Interviewer: The starting design is a nanobody against a bacterial DUF433 domain-containing protein, with both chains numbered sequentially.

Target: MKGARTMQAVASWISKKADRCGGDACIRDTRIPVWVLVGYRRLGTTDHEILRAYPTLLAGDLEAAWDYLAKNPEEIATAIRENQEGADGFVE

Starting nanobody: QVQLQESGGGLVQPGGSLRLSCTASESIVFDLSVGWYRQISGKERELVARIRIFSGRTDYSDSVKGRFTITRDNTKNTVYLQMNSLKRGDTAVYYCNARYLGGDSFENIWGQGTQVTVSS

Predicted complex (target, then binder):
Amino acid sequence: MKGARTMQAVASWISKKADRCGGDACIRDTRIPVWVLVGYRRLGTTDHEILRAYPTLLAGDLEAAWDYLAKNPEEIATAIRENQEGADGFVE
Amino acid sequence: QVQLQESGGGLVQPGGSLRLSCTASESIVFDLSVGWYRQISGKERELVARIRIFSGRTDYSDSVKGRFTITRDNTKNTVYLQMNSLKRGDTAVYYCNARYLGGDSFENIWGQGTQVTVSS
Repeated sequence: MKGARTMQAVASWISKKADRCGGDACIRDTRIPVWVLVGYRRLGTTDHEILRAYPTLLAGDLEAAWDYLAKNPEEIATAIRENQEGADGFVE
Repeated sequence: QVQLQESGGGLVQPGGSLRLSCTASESIVFDLSVGWYRQISGKERELVARIRIFSGRTDYSDSVKGRFTITRDNTKNTVYLQMNSLKRGDTAVYYCNARYLGGDSFENIWGQGTQVTVSS
């Protein structure tokens, strides 16, 4: 099944739009930010667990997210930091 | 539907300790922050402590600093509030709050609350 997985990875992309995810990198046309996926991976959440929790994701989407992280590590680190701080400011 | 369940409330004497637990029904519900809030009778709900899930940073209200500690056990989908040196003024209903990505939108959910009563 490697061929089918490879075709799914080719169909995946990362988008950055000001009116979606606050301009953060997101999976395809979803509102699922790469920084959220990276946060869960850092906590030890498996790809399988992530795909189960976010059914709009394809297996290739996670490969695209990990490739994006590899190319843009500081961007993702900053997104995690800023969104974690911003979320606390909006809880009240 | 994701749910939060608080436990660990009860009656305790001044100076005593309690540990509150907040458990999520799904493992991926903690991605922004989890906070403990309290509502003292006749007052507005107020922040007690919060933890930012991915970074691990914590914040406390001034009234509980040094006495309360918020921690997380990601393996159990649980956040704890250790409450030491309890005072009568800590009597309140304590609520767990989580903000997380649910599908395509961020959600803000609350538990049902657990009563803490500090009385001699």

How does it sit?

Designer: The structures are computed models, and every outcome is a prediction drawn from them, not a measurement. The binder's CDR1 touches target W35, Y40 and Q84, among others. In CDR2, F54 lies against target W35, G39, Y40, L43 and Q84, while R50, R52 and R57 form salt bridges with target D88 or E85. In CDR3, L101 rests on target I32, V36 and Y54, and F106 on target W35 and V36.

Interviewer: Is D to N at position 31, in CDR1, an improvement for predicted binding?

Designer: No, it's predicted to be on par. Like aspartate, asparagine hydrogen-bonds to target Y40 and Y54, though a backbone bond to target Q84 goes. The negative charge seems dispensable. The starting design remains the incumbent, the best so far.

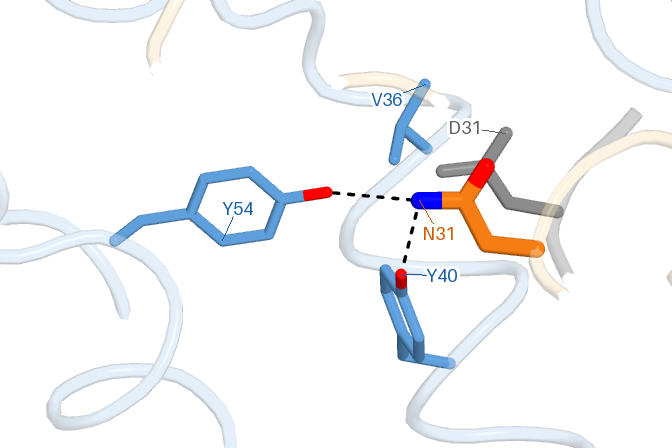
D to N at position 31 near target V36, Y40 and Y54, with the old side chain gray, the new orange and target residues blue. Throughout, dashed lines are the polar contacts of just the one model drawn; some don't hold up in repeat predictions, and the text doesn't count them.

Interviewer: How does L to G at position 32, with N to H at 108, alter the interaction?

Designer: The predicted interaction is diminished, and no reliable pose emerges. Binder L32 lies against target W35 and A87, whereas N108 in CDR3 has no stable contact. Glycine may cost packing and loosen CDR1, but the effects of the two substitutions can't be separated.

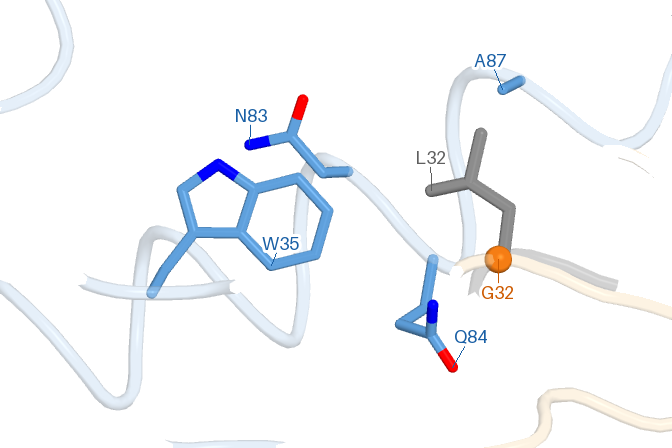
L to G at position 32, near target W35, Q84 and A87.

Interviewer: What's your estimate for L to A at position 32, with D to S at 59?

Designer: Binding weakens, by this estimate, again without a dependable pose. Binder D59 in CDR2 has no lasting contact to lose. Both variants shrink L32, which suggests its bulk is useful, though neither tests it alone.

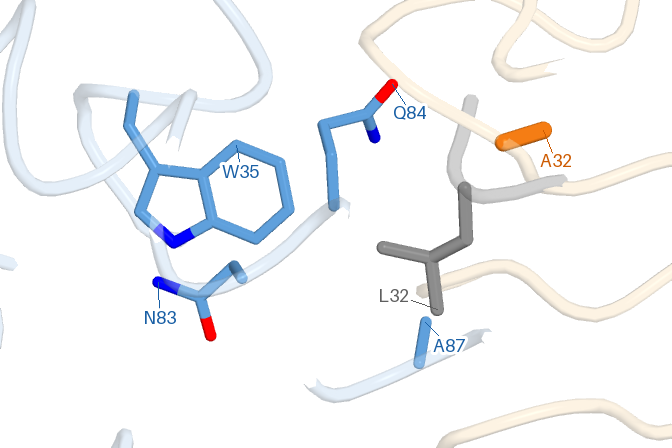
L to A at position 32, overlaid on the earlier pose near target W35, Q84 and A87.

Interviewer: Is S to T at position 55, in CDR2, predicted to make binding weaker or stronger?

Designer: Stronger, the prediction says. Serine only grazes target Q84, while threonine packs against it, presumably thanks to the added methyl group. Although binder D104 stops resting on target R31, this variant becomes the incumbent.

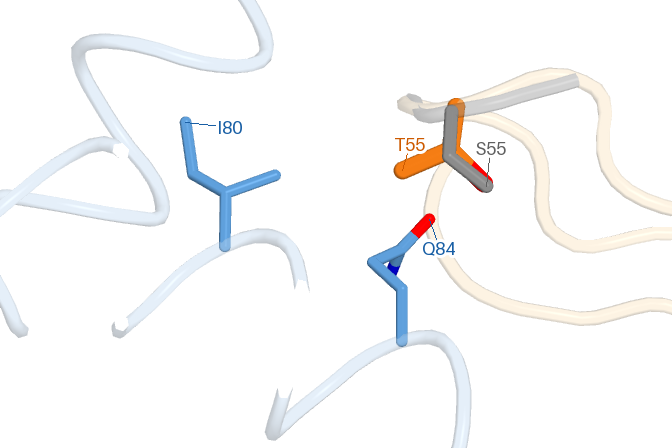
S to T at position 55, near target I80 and Q84.

Interviewer: Is predicted binding preserved, improved or reduced by G to T at position 102 with G to D at 103?

Designer: Improved, in the model. These CDR3 glycines offer little contact. Now T102 brushes target Y54, while D103 packs against target Y54 and T56 and hydrogen-bonds to both the side chain and backbone of T56. The pose shifts, costing I28 and L32 some packing. The aspartate's bonds are a plausible cause, but credit belongs to the pair, and both carry forward.

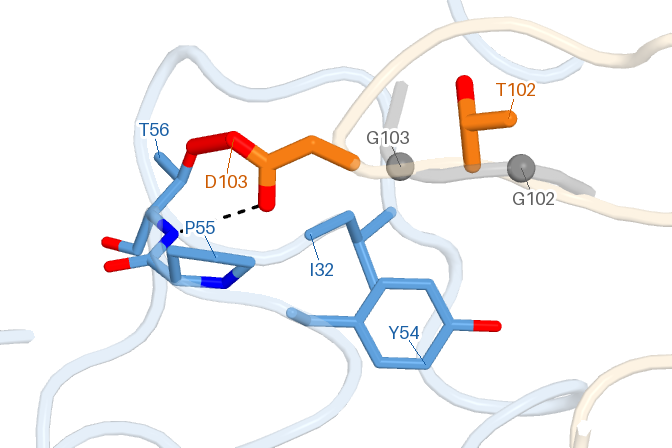
G to T at position 102 and G to D at 103, near target Y54, P55 and T56.

Interviewer: Would you expect R to L at position 99, in CDR3, to help engagement?

Designer: No, it should hinder it badly. In the incumbent, R99 lies against target D88. Leucine meets target A87 and F90 instead, and binder R57 leaves target E85. Extra hydrophobic contact apparently can't replace a positive charge beside this acidic loop.

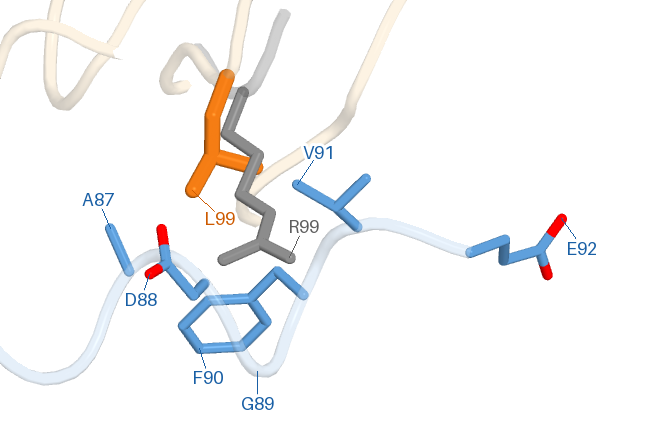
R to L at position 99, near target A87, D88 and F90.

Interviewer: Does F to Y at position 54 improve on the incumbent?

Designer: No, it's a large predicted step backward. Tyrosine keeps the ring's contacts, reaches target I80 and hydrogen-bonds to the backbone of target V36. But binder L101 loses its packing on target I32, V36 and Y54. Accommodating the hydroxyl may disturb the neighboring CDR3 fit.

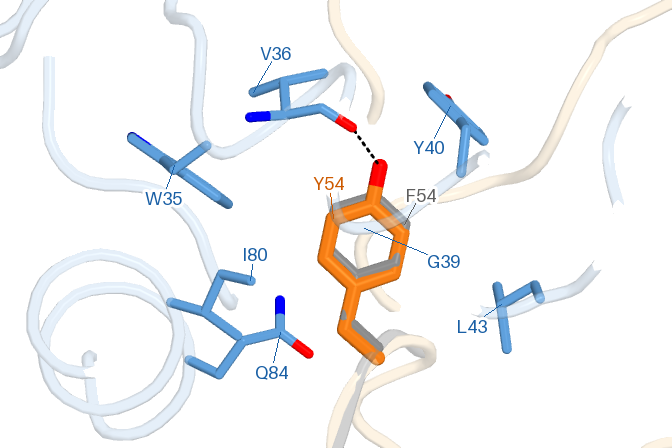
F to Y at position 54, among target W35, V36, Y40 and I80.

Interviewer: What happens to the interaction with F to Y at position 54 plus R to S at 57?

Designer: It's diminished in the model, though less than with tyrosine alone. Serine hydrogen-bonds to target E85, where arginine packed. The pose shifts and CDR1 regains contacts, perhaps softening the loss, but binder L101 forfeits the same packing.

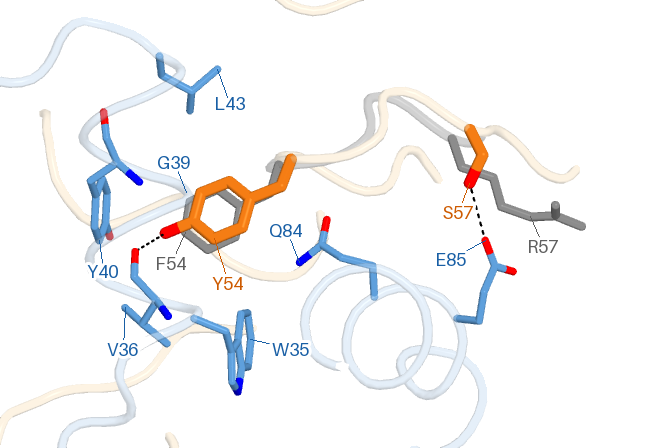
F to Y at position 54 and R to S at 57, near target V36, Y40 and E85.

Interviewer: Is I to M at position 53, with F to N at 54, expected to strengthen, weaken or preserve binding?

Designer: It weakens it greatly, by this estimate, and leaves the pose uncertain. Binder I53 contributes a backbone bond to target Q84, which methionine could also make. I suspect the asparagine more, as it is small and polar for the ring's largely hydrophobic pocket.

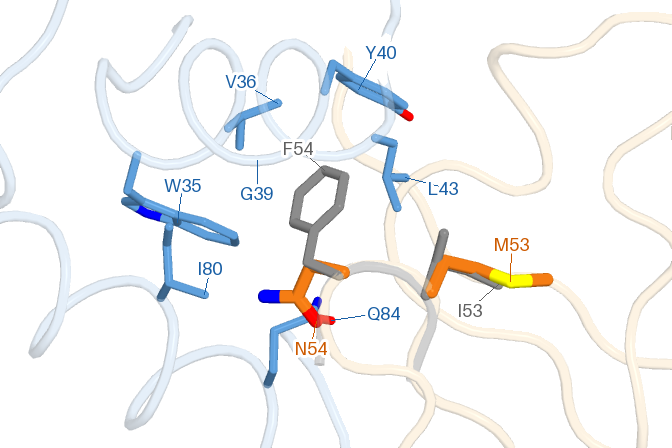
I to M at position 53 and F to N at 54, overlaid on the earlier pose near target W35, Y40 and Q84.

Interviewer: With V to L at position 29, in CDR1, would the predicted binding be weaker or stronger?

Designer: Probably neither; the predictions are roughly equal. Both side chains merely skim target Y40, so this looks like a peripheral position. Binder L32 regains target W35 without evident benefit, and valine stays.

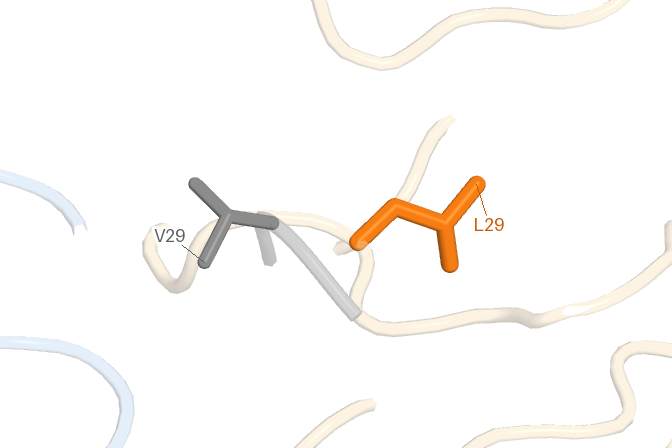
V to L at position 29, with the old binder overlaid on the new pose.

Interviewer: How does binding fare with R to H at position 57 and D to H at 59?

Designer: It's predicted to be reduced. Binder H57 hydrogen-bonds to target E85, and position 59 still has no stable contact. Shorter, mostly neutral histidine may suit the glutamate less than arginine does, though either substitution could be responsible.

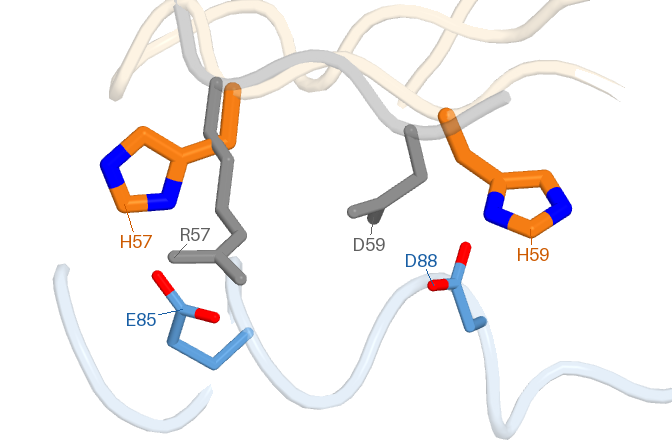
R to H at position 57 and D to H at 59, near target E85 and D88.

Interviewer: Would you expect F to N at position 54, with L to Y at 101, to help?

Designer: No, it should hinder engagement severely, and no trustworthy pose appears. Both original side chains lie against target V36 and its neighbors. Shrinking one while enlarging the other plausibly spoils that shared fit.

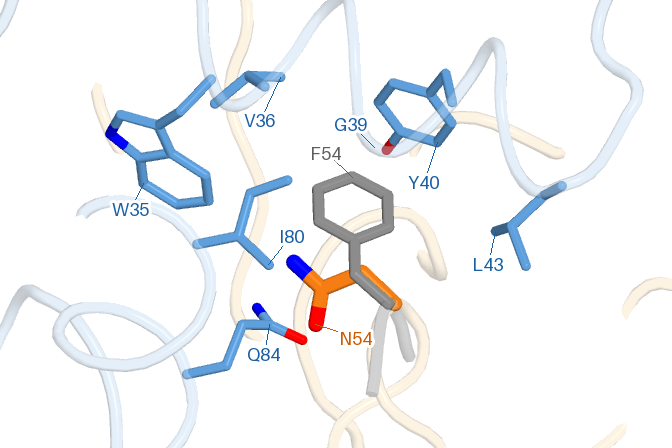
F to N at position 54, overlaid on the earlier pose near target W35, V36 and Y40.

Interviewer: Is T to I at position 58, with S to G at 105, an improvement?

Designer: Yes, a predicted improvement, and both enter the incumbent. Position 58 in CDR2 has no stable contact before or after, and G105 in CDR3 only just reaches target R31. Binder T55, however, gains packing and a hydrogen bond with target E85. The benefit may be indirect, through loop shape.

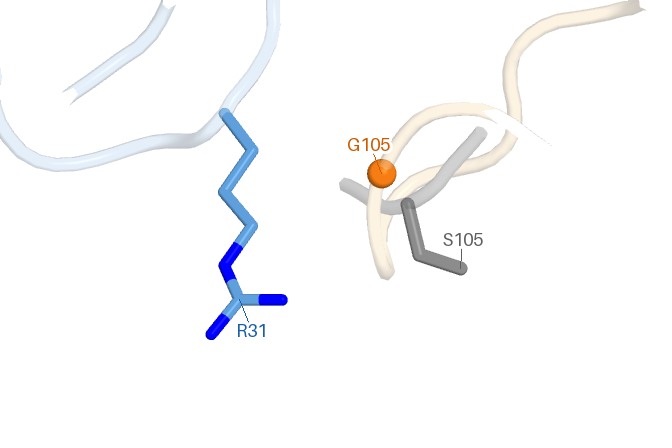
S to G at position 105, near target R31.

Interviewer: How does I to D at position 28 alter the interaction?

Designer: The modelled interaction is greatly diminished. By now this CDR1 isoleucine rests on target Y54, and aspartate makes no lasting contact. A charged group is probably a poor substitute for a hydrophobic one against that ring.

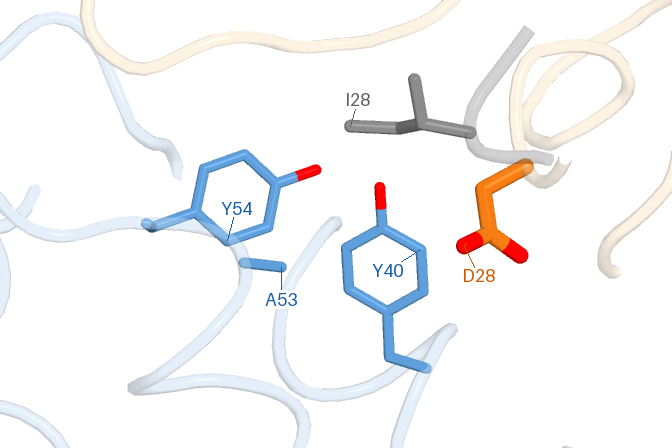
I to D at position 28, near target Y40, A53 and Y54.

Interviewer: What's your estimate for I to Y at position 53, with D to E at 103?

Designer: Binding weakens, by this estimate. The tyrosine keeps the backbone bond to target Q84 and adds target L43. The glutamate keeps both bonds to target T56 and adds target P55. These contacts don't explain the decline.

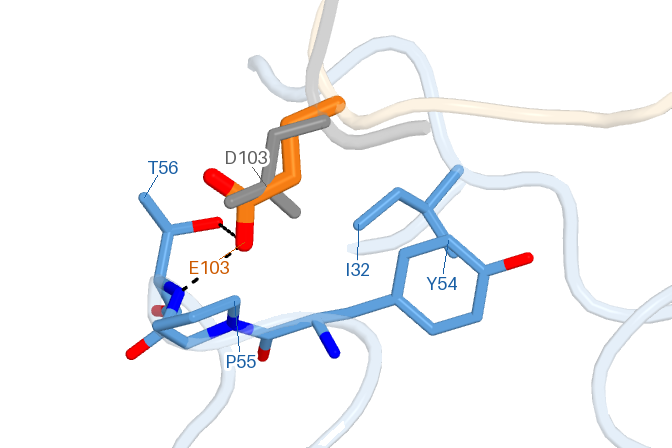
D to E at position 103, near target Y54, P55 and T56.

Interviewer: Is the variant with R to Q at position 57 and L to V at 101 predicted to bind more weakly or more strongly?

Designer: Much more weakly, the prediction suggests. Glutamine hardly reaches target E85, and the shorter valine loses target I32. Binder T55 also leaves target E85, and F106 leaves target V36. Two patches thin out together, so I can't apportion the blame.

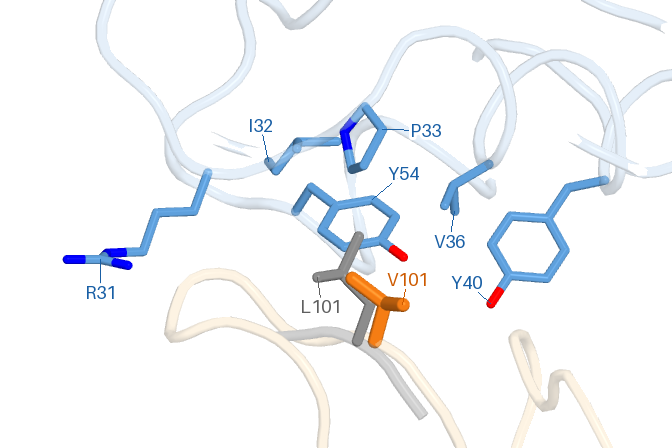
L to V at position 101, near target I32, V36 and Y54.

Interviewer: Is modelled binding preserved, improved or reduced by D to F at position 31?

Designer: Reduced, the model says. Aspartate hydrogen-bonds to target Y40, while phenylalanine finds no stable contact. Binder F30 takes over at target Y40, but I28 and T55 lose contacts. Given the asparagine result, a small polar group seems to suit this spot.

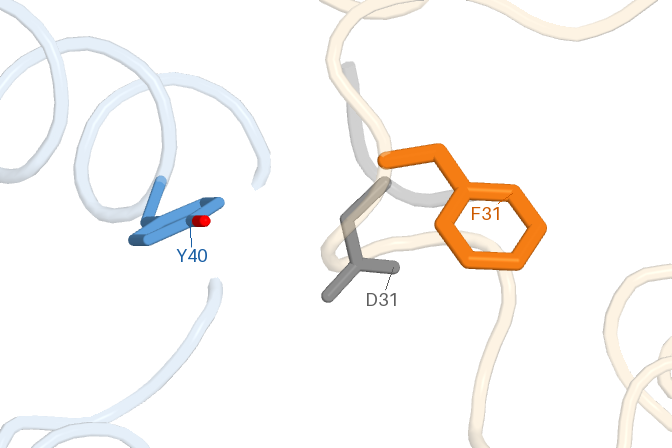
D to F at position 31, near target Y40.

Interviewer: Would you expect F to W at position 54, with R to K at 57, to help?

Designer: No, it should be a major hindrance, with no convincing pose. Lysine keeps the positive charge beside target E85, so I suspect tryptophan is too bulky for the pocket, though it isn't tested alone.

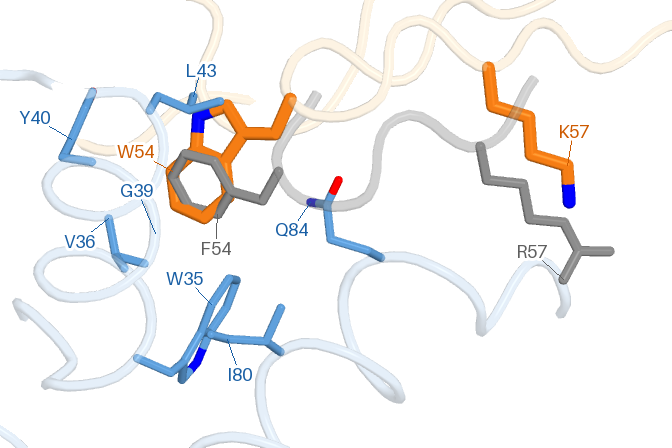
F to W at position 54 and R to K at 57, near target W35, Y40 and Q84.

Interviewer: Is L to S at position 101, with D to S at 103, an improvement?

Designer: No, it's predicted to be a big step backward. Binder S101 gains a hydrogen bond to target Y54 but loses target I32. Binder S103 picks up target R31 and I32, yet gives up target Y54 and the bond to the T56 backbone. The new contacts apparently can't repay those losses.

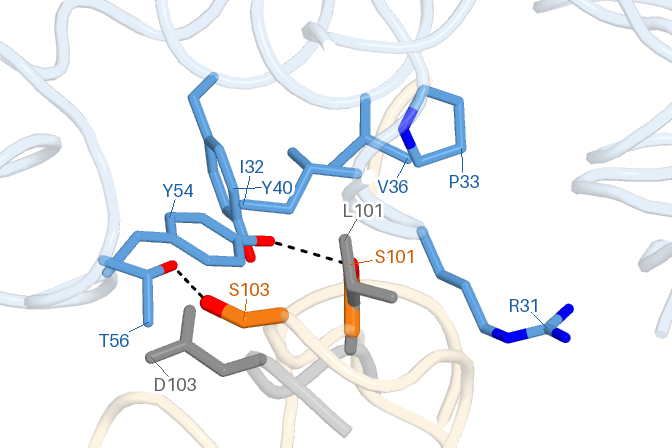
L to S at position 101 and D to S at 103, near target I32, Y54 and T56.

Interviewer: Which design comes out best overall?

Designer: The one with S to T at position 55, T to I at 58, G to T at 102, G to D at 103 and S to G at 105. Its predicted binding is far better than the start's, and its interface is modelled with confidence.

Final nanobody: QVQLQESGGGLVQPGGSLRLSCTASESIVFDLSVGWYRQISGKERELVARIRIFTGRIDYSDSVKGRFTITRDNTKNTVYLQMNSLKRGDTAVYYCNARYLTDDGFENIWGQGTQVTVSS

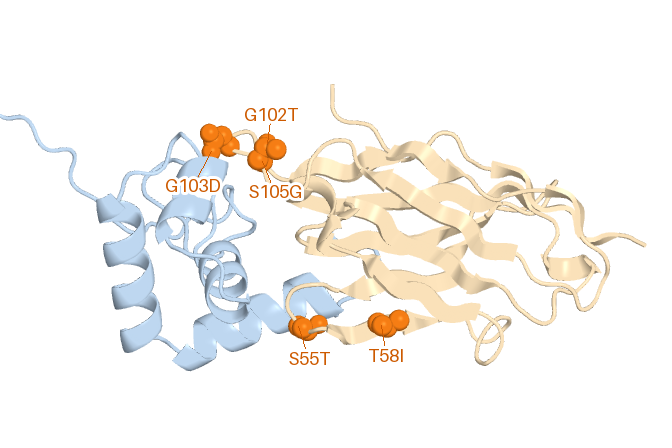
The final complex, with the target pale blue, the binder pale orange and side chains that differ from the start as orange spheres.

Interviewer: What does this target want from a binder?

Designer: The predictions favor phenylalanine at binder position 54, in the pocket formed by target W35, V36, G39, Y40, L43 and Q84. Around it they favor hydrophobic side chains: L101 against target I32, V36 and Y54, I28 against target Y54, and probably leucine at 32. The untested F106 also packs on target W35 and V36.

Polar partners complete the interface: a small hydrogen-bonding residue at 31 for target Y40, threonine at 55 for target Q84 and E85, and aspartate at 103, introduced with T102, for target T56. Arginines at 57 and 99 suit target E85 and D88, and the untested R50 and R52 form salt bridges with D88.

The predictions argue against replacing F54, shrinking L101, putting aspartate at 28 or trading R99 for leucine, although some of that evidence comes from paired substitutions. They also warn against judging a substitution by its new contacts alone, since it can cost a neighboring loop its fit.